Substitutions in a nanobody against ribosome-binding factor A

The target is ribosome-binding factor A from Bryobacterales: MDELRTRRVSETMREELSELIRFESSDPRLAEVDVTEVIVASDLRRADVLVSLPPGEAARQAALEGLEHARGYLKRQLAQRIDVHRMPELRFVPDSETSGAPLGRLLRRIRRGRPREDAPGKPE

The starting nanobody, numbered sequentially rather than by an antibody scheme: QVQLVESGGGLVQAGDSLRLSCAASGRTDSLDLTAWFRQAPGKEREFVAAIALRSGRPYYADSVRGRFTISKDNAKNTVNLRMNSLKSEDTAIYYCAAVGRRGRVKLPNTGSYDYWGQGTQVTVSS

Computed backbone of the complex, before any changes:
């Protein structure tokens, strides 16, 4: 996929994963999880899902465990909502300035191309 | 600041249809979800339907699935609930509620909605 198409897929996945986690998950470990960014590999093999986690080490760990428990469900639901020739594997990555290297900023820089122009207003 | 105003309630007979509207005003671009709840006399408020405002994806309580349809009209900043095949059990005050992007709402719960309307009465007679 070219860079513009990859960015479009990544934003759509972020939006759909956010809805799944906020509105359709009953797992209490995910109650304070937000999806901040999704970075999809151009070959569609992997998507890095950057997440904001609740404060506290125990809650942070529980949230990551809840995400891993839900990974197959989230991938399956996403496959019903997004039209791609390959549904990437989801890798959950904490998006925190204090958790080490700023991985999310690095990954966004790597996949960043030209500024996105929105597609024409397609109904959907 | 968001204000929600329900309209379209009334007295109808069993089997009839009715259309409720929830008009939103103020900073409506911050809203992520709009939901309908209802409360019959002497009962707890219960979830009816919701729509995710970005995707348009609807969610329904089992008691209304197949009979009610929720939709949005972005041009008018309204969310509509079309209620078909109404039953006496549908008699209630219907409330519109909304939550913003960072709200902690899990369907079908009533908790943590940021905004509520004042309600519109729906009465279904046999």
């Amino acid at each position: 996929m070219d860079e513009l198409r990859t960015r479009r897929v990544s934003e759509t996945m972020r939006e759909e994963l956010s809805e799944l986690i906020r509105f359709e998950s009953s797992d209490p470990r995910l109650a304070e999880v937000d999806v901040t960014e999704v970075i999809v590999a151009s070959d569609l093999r992997r998507a890095d899902v950057l997440v904001s986690l609740p404060p506290g080490e125990a809650a942070r760990q529980a949230a990551l465990e809840g995400l891993e428990h839900a990974r197959g469900y989230l991938k399956r639901q996403l496959a019903q909502r997004i039209d791609v020739h390959r549904m990437p594997e989801l890798r959950f990555v904490p998006d925190s300035e204090t958790s080490g290297a700023p991985l999310g900023r690095l990954l966004r820089r790597i996949r960043r191309g030209r500024p996105r122009e929105d597609a024409p207003g397609k109904p959907e | 600041q968001v204000q929600l105003v329900e309209s379209g309630g009334g007295l109808v007979q069993a089997g009839d249809s009715l259309r409720l509207s929830c008009a939103a005003s103020g900073r409506t671009d911050s809203l992520d979800l709009t939901a309908w709840f209802r409360q019959a006399p002497g009962k707890e408020r219960e979830f009816v339907a919701a729509i995710a405002l970005r995707s348009g994806r609807p969610y329904y309580a089992d008691s209304v699935r197949g009979r009610f349809t929720i939709s949005k009209d972005n041009a008018k900043n309204t969310v509509n609930l079309r209620m078909n095949s109404l039953k006496s059990e549908d008699t209630a005050i219907y409330y519109c509620a909304a939550v913003g992007r960072r709200g902690r709402v899990k369907l079908p719960n009533t908790g943590s909605y940021d905004y509520w309307g004042q309600g519109t009465q729906v009465t279904v007679s046999s």

All structures and effects described here come from a structural model, so they are plausible predictions that no experiment has verified.

Does D32E + R54D + Y59W + R104Y favour or disfavour binding? Result: it is predicted to disfavour binding strongly, and no reliable pose emerges. In the starting design, our first baseline, D32 and R54 form salt bridges with target R22 and E15, Y59 hydrogen-bonds to target E24, and R104 rests against target E32. Putting aspartate beside E15 may cause repulsion, though any of the substitutions could contribute.

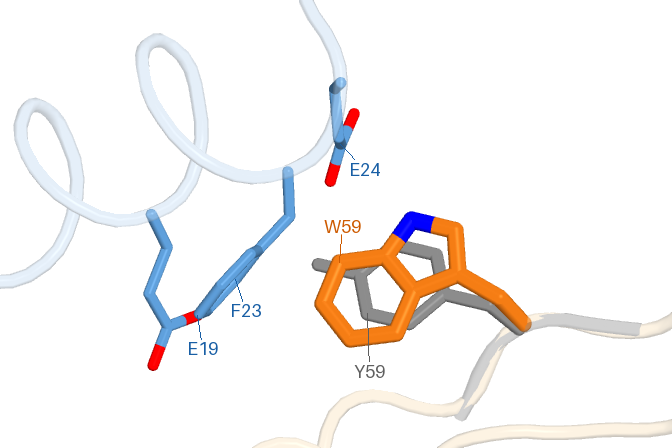
Y59W laid onto the earlier pose near target E19, F23 and E24, with the old side chain gray, the new one orange and target residues blue. These views use one predicted model apiece and draw its polar contacts as dashes; a bond that most other predictions lack is treated as absent in the text.

Relative to the baseline, would D29S + N109D be expected to raise or lower binding? Result: raise it, most likely, and this becomes the baseline. Neither position had a steady contact, and S29 in CDR1 only grazes target D118. The benefit may be indirect: the pose shifts, and CDR3 residues R104 and V105 gain backbone-to-backbone hydrogen bonds with target A31 and R22, while R57 loses its salt bridge to target E19.

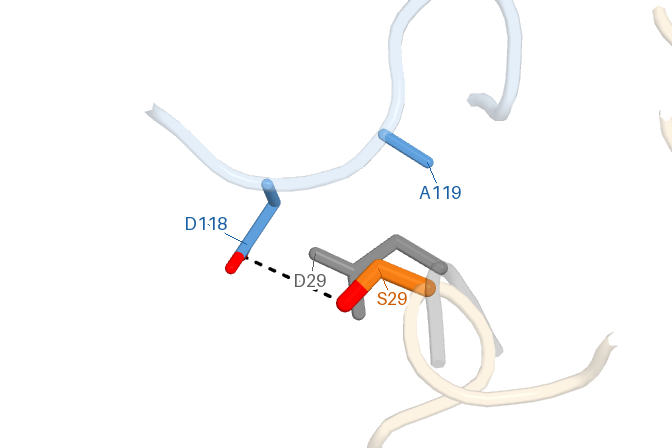
D29S near target D118 and A119, with the old binder laid onto the new pose.

Does S55R + R57Y + Y59I + V105T render the binder less effective? Result: yes, far less by prediction, with no dependable pose. In the baseline's CDR2, S55 hydrogen-bonds to target E19, R57 pairs with E16 and Y59 bonds to E24, while V105 in CDR3 touches target F23. Disturbing so many partners of the glutamates at once probably costs too much.

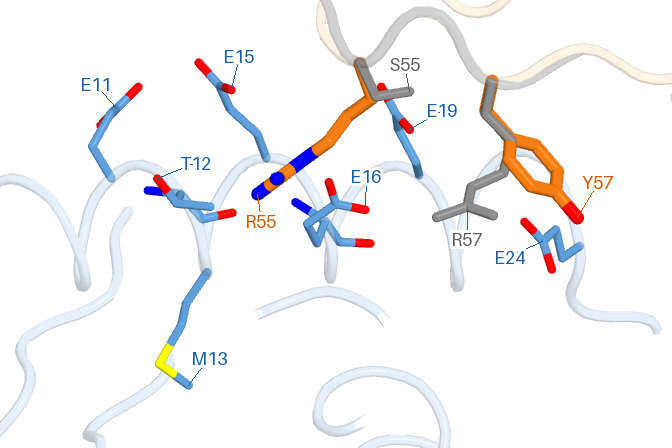
R57Y + S55R laid onto the earlier pose near target E15, E16 and E19.

Is S29D + T34I + V99P + T110V favourable or unfavourable for binding? Result: favourable in the model, so we carry it forward, restoring D29. Of these positions only 99 now reaches the target, brushing R22 as before. Elsewhere, binder D32 gains contact with target F23, and G100 takes up a backbone hydrogen bond to target R22 as R101 loses one. Proline may help set the shape of CDR3, but its effect is not isolated.

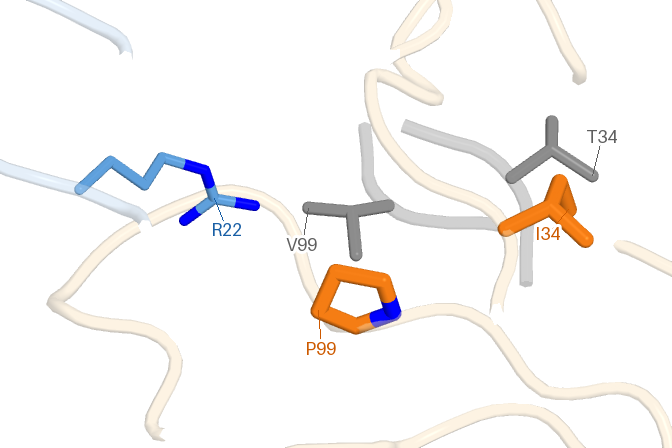
V99P + T34I, shown with target R22.

Is complex formation favoured or disfavoured by D32K + L33I + R54W + Y59F? Result: heavily disfavoured, the model predicts. The binder adopts a different pose, with K32 pairing with target E24 instead of R22, W54 lying across the target's S25 to A31 loop, and I33 still against target F23. F59 lacks the hydroxyl that bonded to target E24. Plentiful new contacts need not make up for the original arrangement.

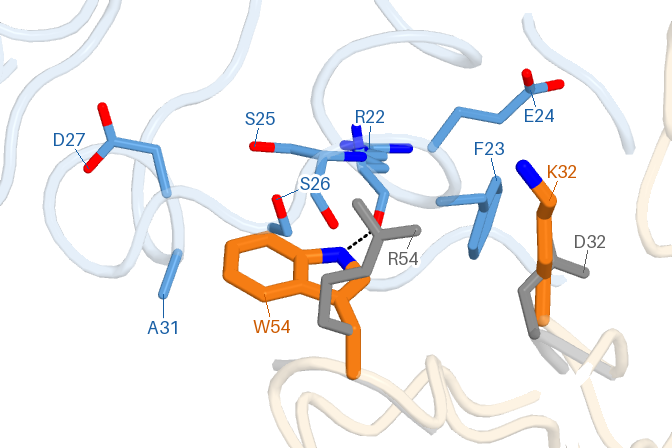
R54W + D32K near target R22 to D27 and A31, with the old binder laid onto the new pose.

What is the effect of D32L + P99I on binding? Result: a sharply negative prediction. Leucine still touches target R22 but cannot form aspartate's salt bridge, and I99 has no steady contact. Binder G100 and G103 also lose their backbone hydrogen bonds to that arginine, suggesting that a weakened hold on R22 is the problem.

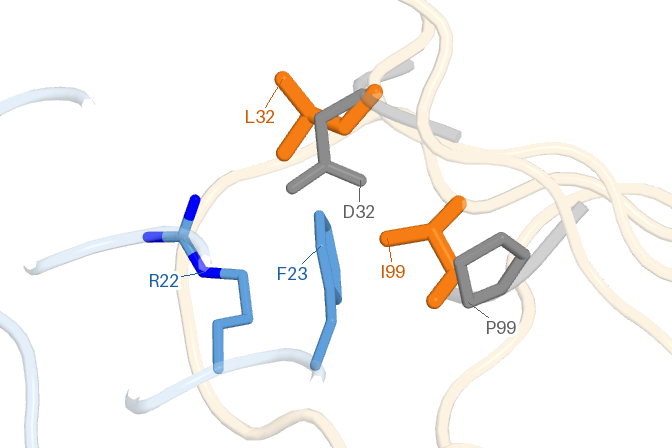
D32L + P99I beside target R22 and F23.

Does A52F + Y59N favour or disfavour binding? Result: it is expected to disfavour binding severely, and the model cannot place the binder with confidence. The small A52 sits against target F23, where phenylalanine may not fit. Asparagine may also be too short to replace Y59's bond to target E24.

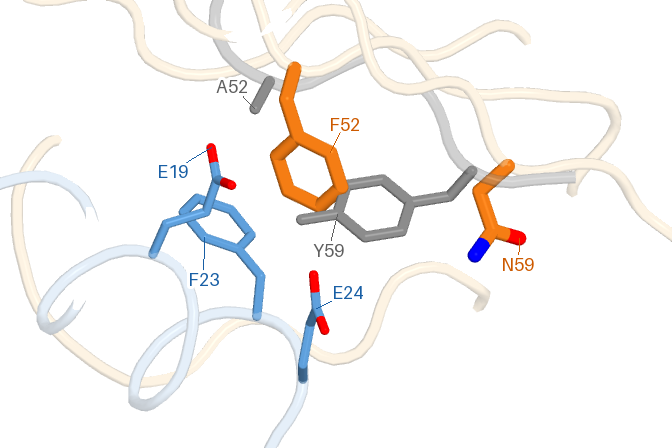
A52F + Y59N near target E19, F23 and E24.

Would D32K + R101H be expected to raise or lower binding? Result: lower it, most likely. The pose shifts, and although H101 gains a backbone hydrogen bond to target R22, K32 merely skims R22 and F23. Replacing the salt bridge with a like charge plausibly outweighs that gain.

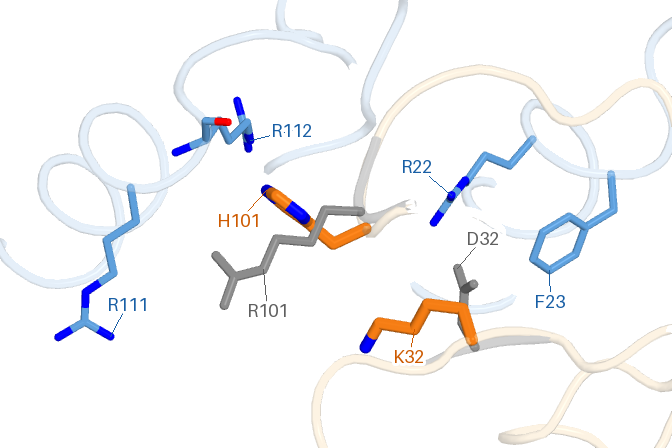
D32K + R101H near target R22 and F23, with the old binder laid onto the new pose.

Does S55Y + R101E make the binder less effective? Result: yes, predicted binding falls. Y55 reaches target E15 and E16, hydrogen-bonding to E15, but gives up serine's side-chain and backbone bonds to E19. Position 101 only brushes target R22 with either charge, so the change at 55 is the likelier cause.

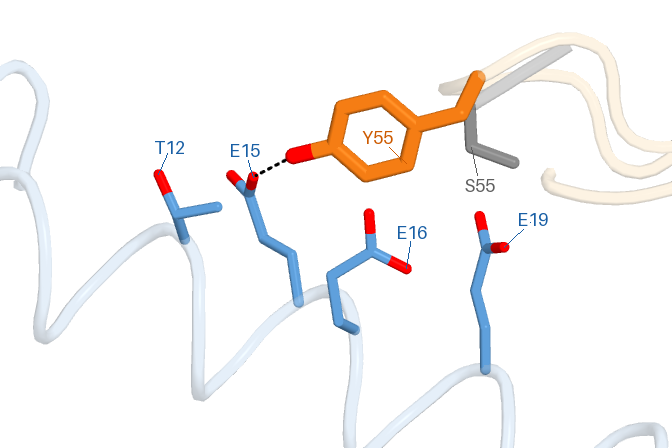
S55Y among target T12, E15, E16 and E19.

Is D32Y + G100Y + R101Y + G103F favourable or unfavourable? Result: computed to be very unfavourable, with no trustworthy pose. All these binder positions lay around target R22, which D32 held by charge and the glycines through their backbones. The salt bridge is no longer possible, and so many rings may crowd the site.

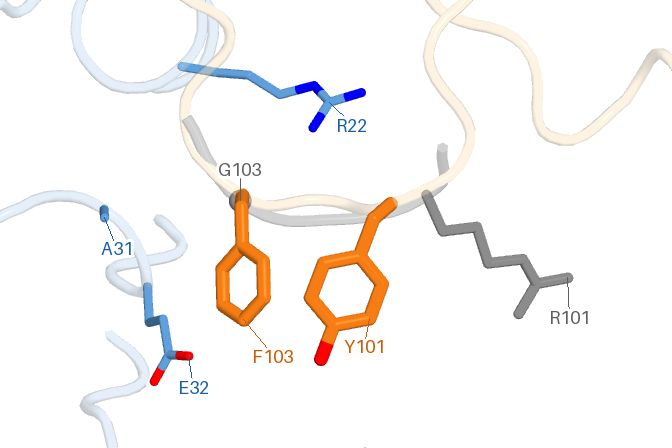
G103F + R101Y laid onto the earlier pose near target R22, A31 and E32.

Is complex formation favoured or disfavoured by A52N + G100N? Result: greatly disfavoured in the model, which settles on no convincing pose. A52 had touched target F23, and G100's backbone had bonded to target R22. A larger, polar residue at 52 may suit the aromatic ring poorly, although the two substitutions cannot be separated.

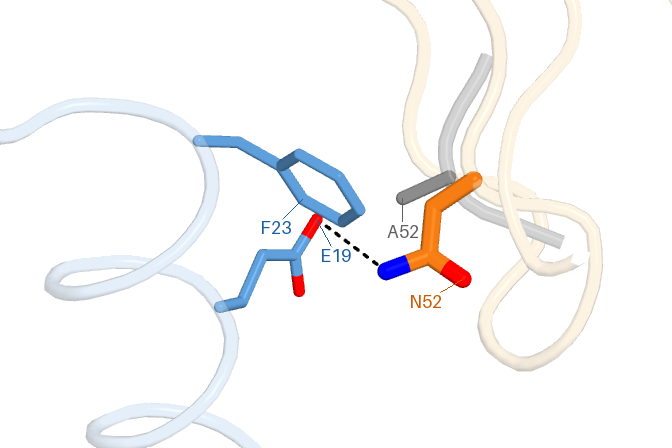
A52N near target E19 and F23.

What does R57E + Y59L + R101H + R104K do to binding? Result: the predicted effect is strongly negative, and the pose becomes uncertain. Glutamate at 57 could ease repulsion from target R81, but brings negative charge to an acidic surface. L59 cannot bond to target E24, and lysine may not reproduce R104's hydrogen bonds to the target backbone at S26 and D27.

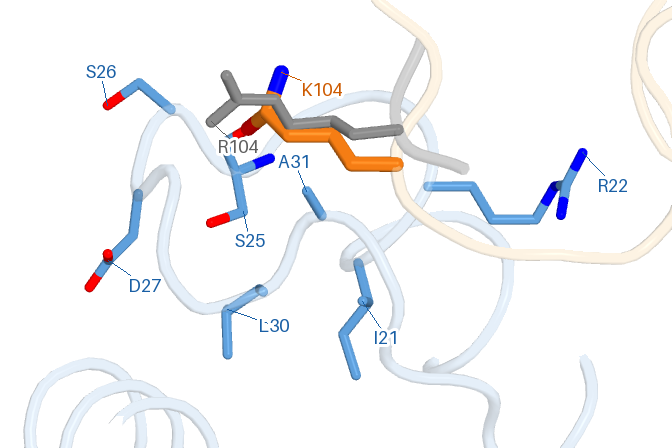
R104K beside target S25, S26, D27 and A31.

Does G100H favour or disfavour binding? Result: it is predicted to favour binding and becomes the baseline. Glycine's backbone bond to target R22 disappears, and histidine makes no steady contact. However, binder R101 regains its backbone bond to R22, and Y59 now touches target F23. The gain may come through CDR3's shape, and it shows that position 100 can accept a ring.

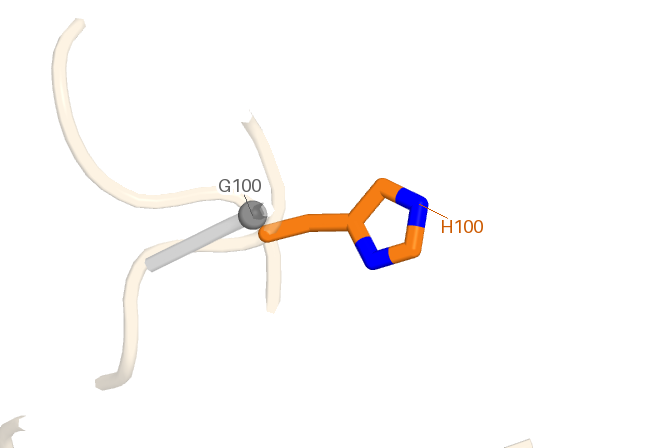
G100H, with no target residue close enough to draw.

Would R54H + R57A be expected to raise or lower binding? Result: lower it, most likely by a wide margin. In this baseline, R54 forms salt bridges with target E15, E16 and E19, and R57 with E16. H54 stays against E15 and E19 without those bridges, while A57 loses contact. The acidic helix appears to want positive charge.

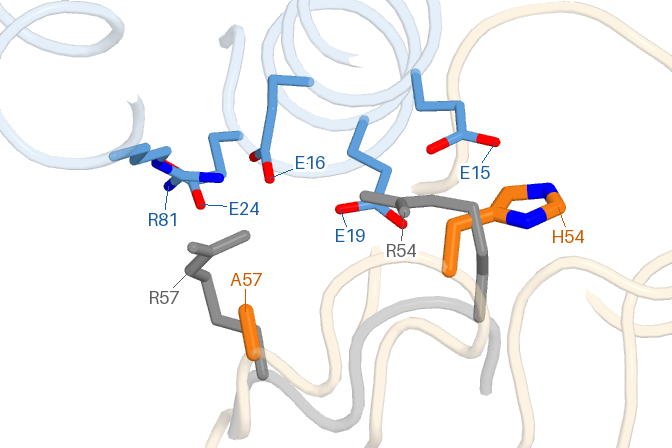
R54H + R57A near target E15, E16, E19 and R81.

Does L33G render the binder less effective? Result: yes, much less in the model. This CDR1 leucine rests against target F23, which glycine hardly reaches. Binder R101 and R104 also lose hydrogen bonds to target R22, S25 and S26. With only one substitution made, we can infer that this hydrophobic contact helps support the wider interface.

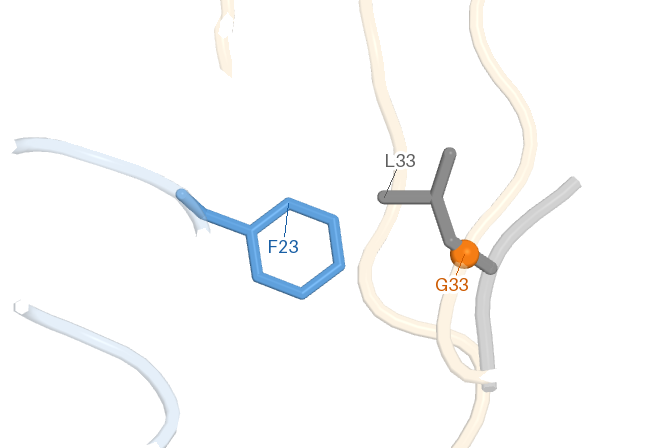
L33G beside target F23.

The best design carries T34I + V99P + G100H + N109D + T110V. It is predicted to bind far better than the start, with moderate confidence in its interface: QVQLVESGGGLVQAGDSLRLSCAASGRTDSLDLIAWFRQAPGKEREFVAAIALRSGRPYYADSVRGRFTISKDNAKNTVNLRMNSLKSEDTAIYYCAAPHRRGRVKLPDVGSYDYWGQGTQVTVSS

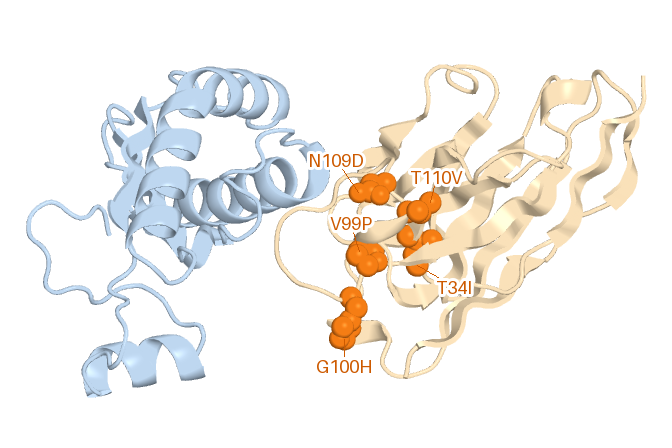
The final complex, with the target pale blue, the binder pale orange and side chains that differ from the start as orange spheres.

What, then, does this target want? The predictions favour a binder built around target R22 and F23. R22 takes an aspartate at binder position 32 and backbone hydrogen bonds from CDR3 residues 101, 103 and 105. F23 takes hydrophobic neighbours: leucine at 33, a small alanine at 52 and valine at 105. For target E15, E16 and E19, the predictions favour arginines at 54 and 57 with serine at 55. Tyrosine at 59 serves target E24, and arginine at 104 holds the target's following loop.

The predictions argue against stripping the side chain from 33, removing the charges at 32, 54 and 57, enlarging 52 or replacing Y59, although only the first was tested alone. The modelled gains come from positions with little or no direct contact in the final complex, so the favoured approach is to keep the contacting side chains and vary the residues that support them.